# Side-chain swaps in a minibinder against a Chitinophaga sigma factor

The target is a sigma-70 family RNA polymerase sigma factor from Chitinophaga.

Target sequence: MHLQLNNLSDKELLLRFRKFREREAAGVLLERYSHLLVAVCLPGLDAQHPADTVFPDLTVRLYNQMQGATGKMNDTIHGTVQQYFGKIRKGSGPQPAVRELEYRIEQAGSNPIEKTALAVRLENALGRLIPEDSELLNEFYLEHITLREIARRRNTAPAQIRERLRGIRQMVAGFMKEAAYE

Starting binder: NKELEELYKIFRRNYKRFKDDNGEDGKENYIIFLVLMIKKLSKLAKKMKKKDPLVNFEIKAFIYYIISKL

Computed backbone of the complex, before any changes:
Amino acid sequence: MHLQLNNLSDKELLLRFRKFREREAAGVLLERYSHLLVAVCLPGLDAQHPADTVFPDLTVRLYNQMQGATGKMNDTIHGTVQQYFGKIRKGSGPQPAVRELEYRIEQAGSNPIEKTALAVRLENALGRLIPEDSELLNEFYLEHITLREIARRRNTAPAQIRERLRGIRQMVAGFMKEAAYE
Amino acid sequence: NKELEELYKIFRRNYKRFKDDNGEDGKENYIIFLVLMIKKLSKLAKKMKKKDPLVNFEIKAFIYYIISKL
Repeated sequence: MHLQLNNLSDKELLLRFRKFREREAAGVLLERYSHLLVAVCLPGLDAQHPADTVFPDLTVRLYNQMQGATGKMNDTIHGTVQQYFGKIRKGSGPQPAVRELEYRIEQAGSNPIEKTALAVRLENALGRLIPEDSELLNEFYLEHITLREIARRRNTAPAQIRERLRGIRQMVAGFMKEAAYE
Repeated sequence: NKELEELYKIFRRNYKRFKDDNGEDGKENYIIFLVLMIKKLSKLAKKMKKKDPLVNFEIKAFIYYIISKL
């Protein structure tokens, strides 16, 4: 039963992974540390190391590193990320990017918790839209379809689509205010 | 994973379009785009949780990256 893996400690999951090569145990363990991975990686991400290249690569590296004998998952993640960006950047001495990242996350200066809460509230607000409005958002924001083409498909004017998008954004903002009496 | 690669393509295609939009609605459009991406990625992660736990982890990491951009 896959449900029981979530109840295991990091040590127990790691032991199952190493002994049986159970990919689900590795996945459950790694998932606990997704936010840490991102936090440690952020300073190294740039145009030459985009997130959609780095995270797939690091997933494979972390999976392989977990098979070896190392200590806590925090150390494995920091070490793997440091090796990954260290081979690309020849920097020794203080690692300002890694140190600054840890301070930003731990000090909560501006807000991974606040941003996560905002994202959840906004996602919930978007979920309250009628299906036709949700589809309009997909077309305009995700499918790269112009207002003119959307209007043509719907037998209406581009100005009407623009106004509907503005109305949707106002409705979403209203839904978020309902959730956030603070 | 083919579905995840398609979502990465959508992100790359649209990210600069909305990030660099200095128009009247630009900031709201950027926020909506990011959260729609989070919604799509979350749906795929849920689907992949039992099928491919490593892909699920990869998706969760990318979601937190997008959250960091808010």

Every structure and every verdict on binding here is computed rather than measured.

## V35G

Val35, in the binder's second helix, rests against the target's Leu122, Glu123 and Leu126. How does V35G compare with the starting design?

It probably outperforms it, and becomes the incumbent. Gly35 only grazes the two leucines, but the binder's Ile31, Ile32 and Lys39 gain contacts with target Leu122, Val172 and Leu126, respectively. Removing the side chain may let the helix settle closer.

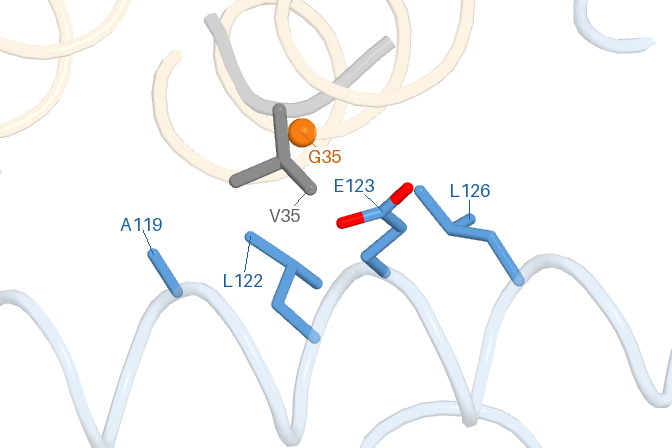
V35G beside Leu122, Glu123 and Leu126, with the old side chain gray, the new one orange and target residues blue. The close-ups each come from a single predicted structure, whose polar contacts are dashed; only those that persist from model to model count as bonds in the text.

## L36Y

The binder's Leu36 nestles among target Leu126, Leu137, Tyr141 and Leu142. What affinity change is expected from L36Y?

A decrease. Tyr36 reaches the target's Asn138 and hydrogen-bonds to its Ser134 backbone, but loses its Tyr141. This greasy patch seems to suit leucine better than a large, polar-tipped ring.

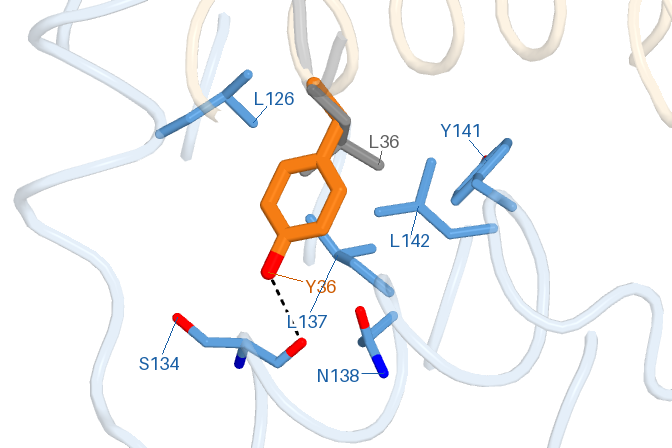
L36Y among target Leu126, Ser134, Leu137, Asn138, Tyr141 and Leu142.

## F18V, I67Y and L70H

Binder Phe18 touches target Phe140 and Tyr141. At the binder's far end, Ile67 meets target Lys115 and Ala119, while Leu70 meets Leu118 and Ala119. Do these swaps help or harm?

Neither, really, by prediction. Val18 and His70 make no lasting contact, and Tyr67 keeps only Ala119. The lost contacts may be minor, or offset by gains at binder Glu28 and Ile32.

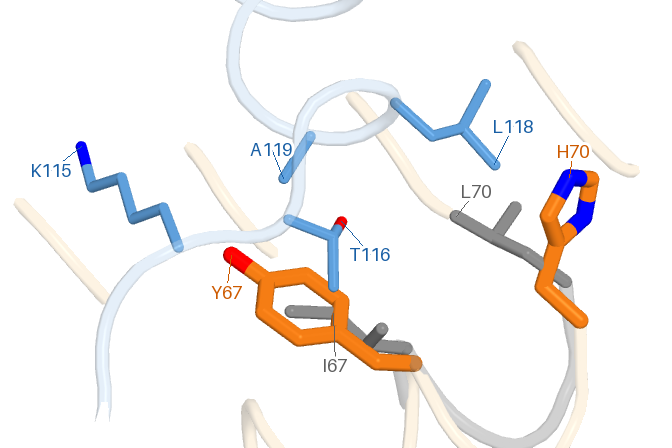
I67Y and L70H near target Lys115, Leu118 and Ala119.

## I10T

Ile10, in the binder's first helix, leans on target Leu142. How does I10T stand against the incumbent?

It probably matches it. Threonine, also branched near the backbone, keeps the contact, apparently well enough.

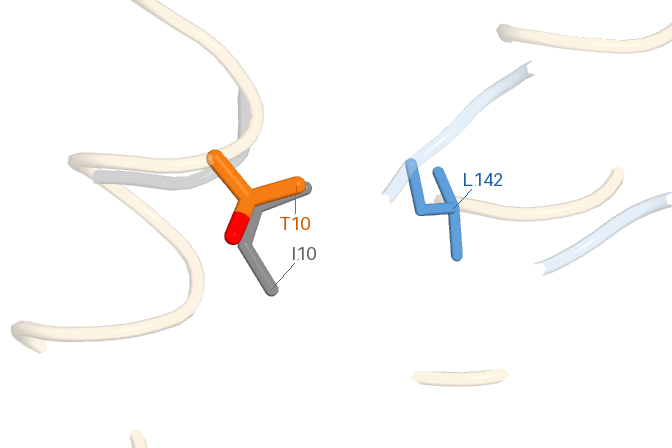
I10T next to target Leu142.

## K39R

Binder Lys39 lies along target Glu123 and Leu126. What should K39R do to affinity?

Nothing to speak of is predicted. Arginine keeps those contacts and adds target Gly127. One long, positive side chain seems as good as another here.

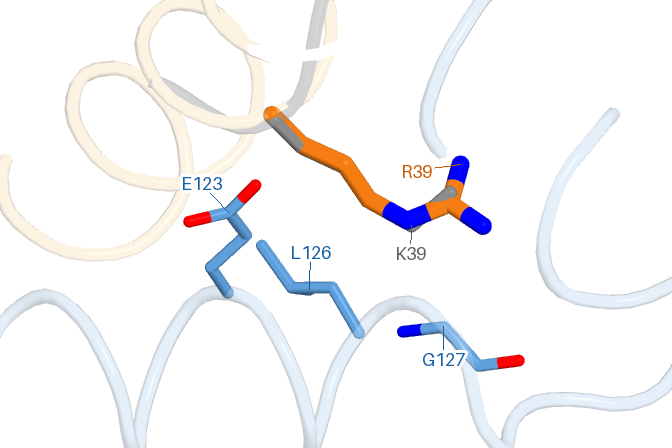
K39R with target Glu123, Leu126 and Gly127.

## N56H

Asn56, in the binder's third helix, hydrogen-bonds to target Glu31. Is N56H a help or a harm?

It is predicted to help, and joins V35G in the incumbent. His56 merely brushes Glu31, so the contacts do not explain the gain.

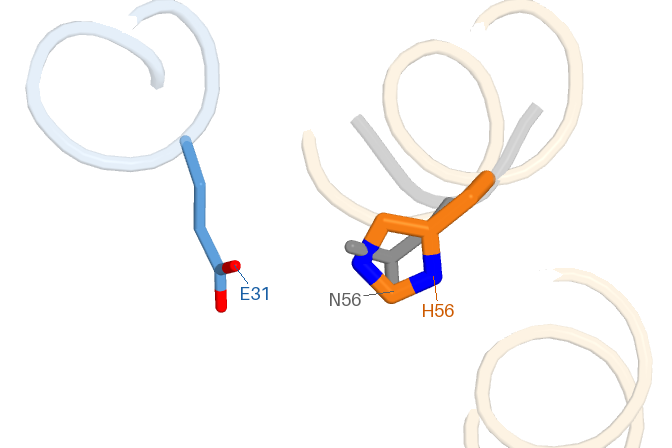
N56H near target Glu31.

## D25E, E28R and I32Q

The binder's loop residue Asp25 forms salt bridges with target Arg166 and Arg169. Binder Glu28 also pairs with Arg169, and binder Ile32 sits against target Tyr141, Arg169 and Val172. How does swapping all three compare with the incumbent?

It probably underperforms by a wide margin, and the binder can no longer be placed reliably. A positive charge facing arginine and a polar group on a hydrophobic surface are plausible causes, though no swap is isolated.

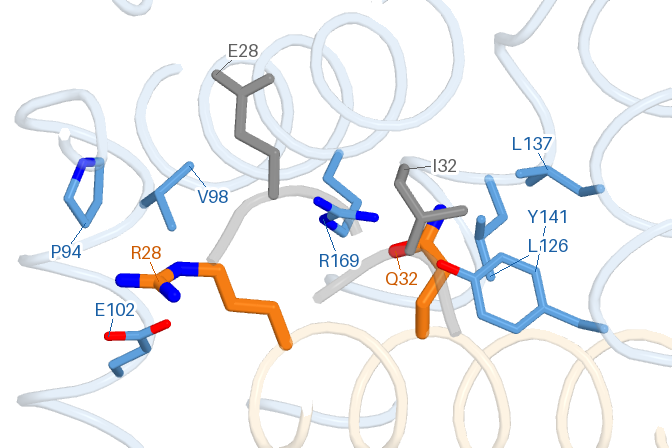
I32Q and E28R with target residues including Glu102, Leu137, Tyr141 and Arg169.

## A61Q

Binder Ala61 sits just within reach of target Ser34, Leu37 and Val38. What affinity change is expected from A61Q?

Essentially none. Gln61 finds no stable partner, and the binder's Asp52 loses its salt bridge to target Arg23. This part of the third helix may contribute little.

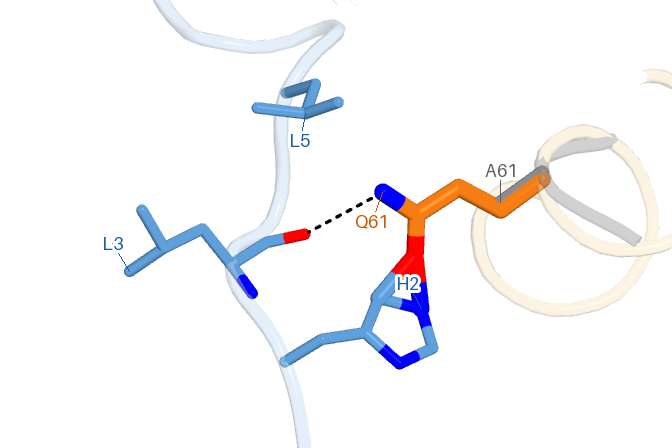
A61Q with target His2, Leu3 and Leu5, the old binder laid onto the new pose.

## Y8F, E28A and F62M

Binder Tyr8 touches target Asp52 and Pro56, Glu28 pairs with target Arg169, and Phe62 covers target Ala51, Asp52 and Phe55. Do these swaps help or harm?

In the model, neither. Phe8 keeps Asp52, while Ala28 and Met62 retain only faint contacts. The Glu28 salt bridge looks dispensable in this pose, perhaps because binder Asp25 still engages Arg169.

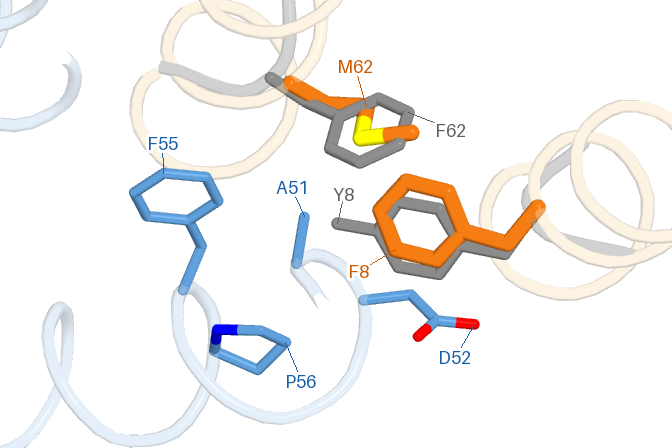
Y8F and F62M beside target Ala51, Asp52, Phe55 and Pro56.

## F18Y, L36H and I67G

Binder Phe18 meets target Phe140 and Tyr141, Leu36 fills the patch around target Leu126 and Leu137, and Ile67 touches target Lys115, Thr116 and Ala119. How does this set fare against the incumbent?

It probably underperforms. Tyr18 keeps only Tyr141, and Gly67 is left with glancing contacts. His36 hydrogen-bonds to target Asn138 but gives up Leu126 and Tyr141. The echo of L36Y makes it a suspect, although the other swaps may share the blame.

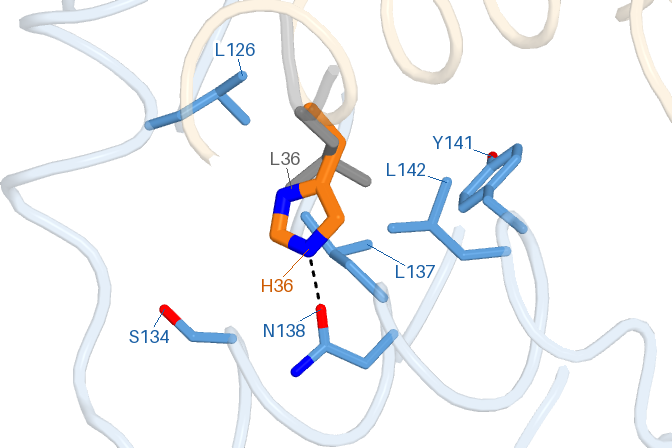
L36H among target Leu126, Leu137, Asn138, Tyr141 and Leu142.

## K39L

Binder Lys39 still runs past target Glu123 and Leu126. What is the expected effect of K39L on affinity?

Next to none. Leu39 keeps Glu123, which binder Ile38 now touches too, but loses Leu126. A positive charge appears unnecessary here.

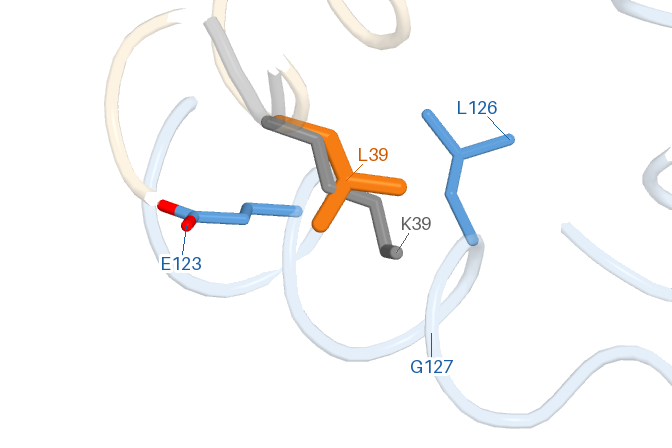
K39L with target Glu123, Leu126 and Gly127.

## Y8E, I31Y and A61G

Binder Tyr8 touches target Asp52 and Pro56, Ile31 rests on target Leu122, and Ala61 skims target Ser34, Leu37 and Val38. Does this trio help or harm?

It is predicted to help, and all three swaps enter the incumbent. The pose shifts, leaving Glu8 and Gly61 without steady partners. Tyr31 lies against target Glu102, Ile105 and Glu106, hydrogen-bonding to the last. Binder Lys27 gains a salt bridge to Glu106, and binder Glu28 reaches target Arg99.

Tyrosine's ring and hydroxyl plausibly suit this partly greasy, partly acidic surface. But the other swaps may encourage the shift, so the credit stays with the set.

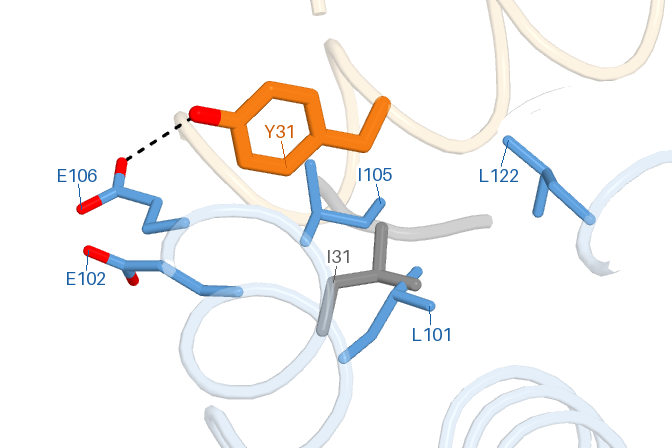
I31Y with target Leu101, Glu102, Ile105, Glu106 and Leu122.

## D25S

Binder Asp25 still bridges target Arg166 and Arg169. How does D25S compare with the incumbent?

It probably underperforms. Ser25 hydrogen-bonds to Arg169, but both salt bridges are gone. A neutral hydroxyl is likely a poor substitute for a negative charge beside these arginines.

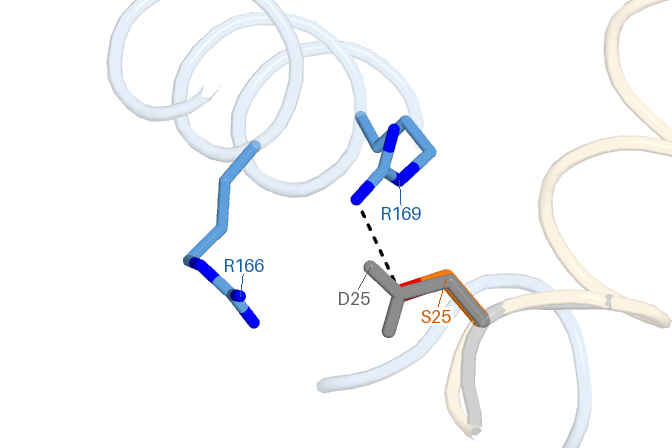
D25S near target Arg166 and Arg169, the old binder laid onto the new pose.

## F33M

Binder Phe33 presses against target Leu142. What affinity change is expected from F33M?

None of note. Met33 only brushes target Tyr141 and Leu142, while binder Asn14 and Arg17 gain hydrogen bonds to the Tyr141 backbone. Small gains and losses may cancel.

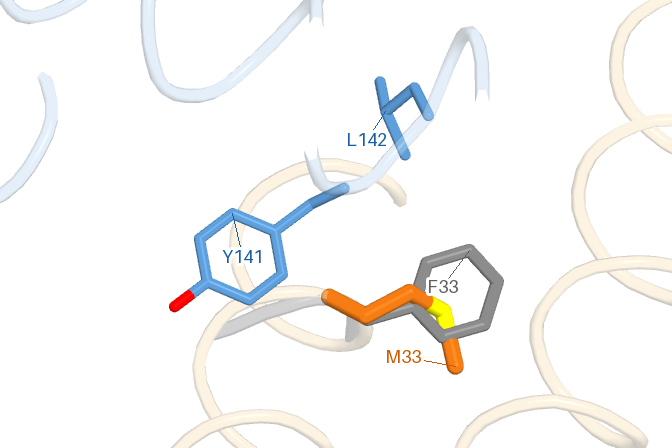
F33M beside target Tyr141 and Leu142.

## N14D, E24L and K39Q

Binder Asn14 hydrogen-bonds to the backbone of target Leu142, Glu24 touches target Ala97, and Lys39 meets target Glu123 and Leu126. Do these swaps help or harm?

They are predicted to do considerable harm. Asp14 turns to target His144, Leu24 and Gln39 make only slight contacts, and binder Arg17 loses its bond to the target's Phe140 backbone. Aspartate cannot donate a hydrogen bond as asparagine does, which may matter, but the swaps cannot be separated.

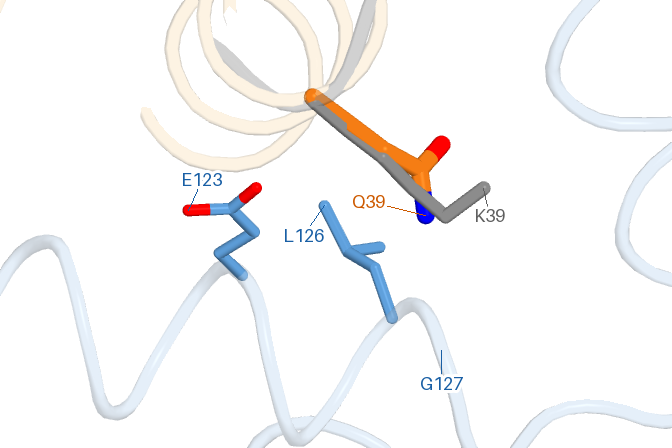
K39Q near target Glu123, Leu126 and Gly127, the old binder laid onto the new pose.

## What this target wants

The best design carries Y8E, I31Y, V35G, N56H and A61G. It is predicted to bind far better than the start, with a confidently modelled interface.

Final binder: NKELEELEKIFRRNYKRFKDDNGEDGKENYYIFLGLMIKKLSKLAKKMKKKDPLVHFEIKGFIYYIISKL

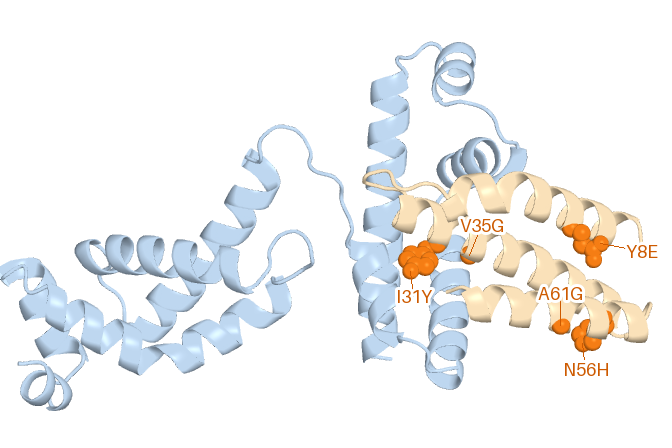
The final complex, with the target pale blue, the binder pale orange and side chains that differ from the start as orange spheres.

The predictions favor an interface carried by the binder's second helix and the loop before it. They favor hydrophobic Leu36 and Ile32 against the target surface running from Leu126 and Leu142 to Val172, with tiny glycine at binder position 35. An acidic Asp25 suits target Arg166 and Arg169. Tyr31, favored as part of a set, joins binder Lys27 at target Glu102 and Glu106.

Around this core, binder Asn14 and Arg17 donate hydrogen bonds to the target's backbone, and binder Asn29 bonds to target Tyr141 and Arg169. Histidine is preferred at binder position 56, for no visible reason. Positions 10, 33 and 39 tolerate the single swaps tried.

The predictions argue against polar rings at binder position 36 and against removing the charge at 25. They also disfavor D25E with E28R and I32Q, and N14D with E24L and K39Q, though only as combinations.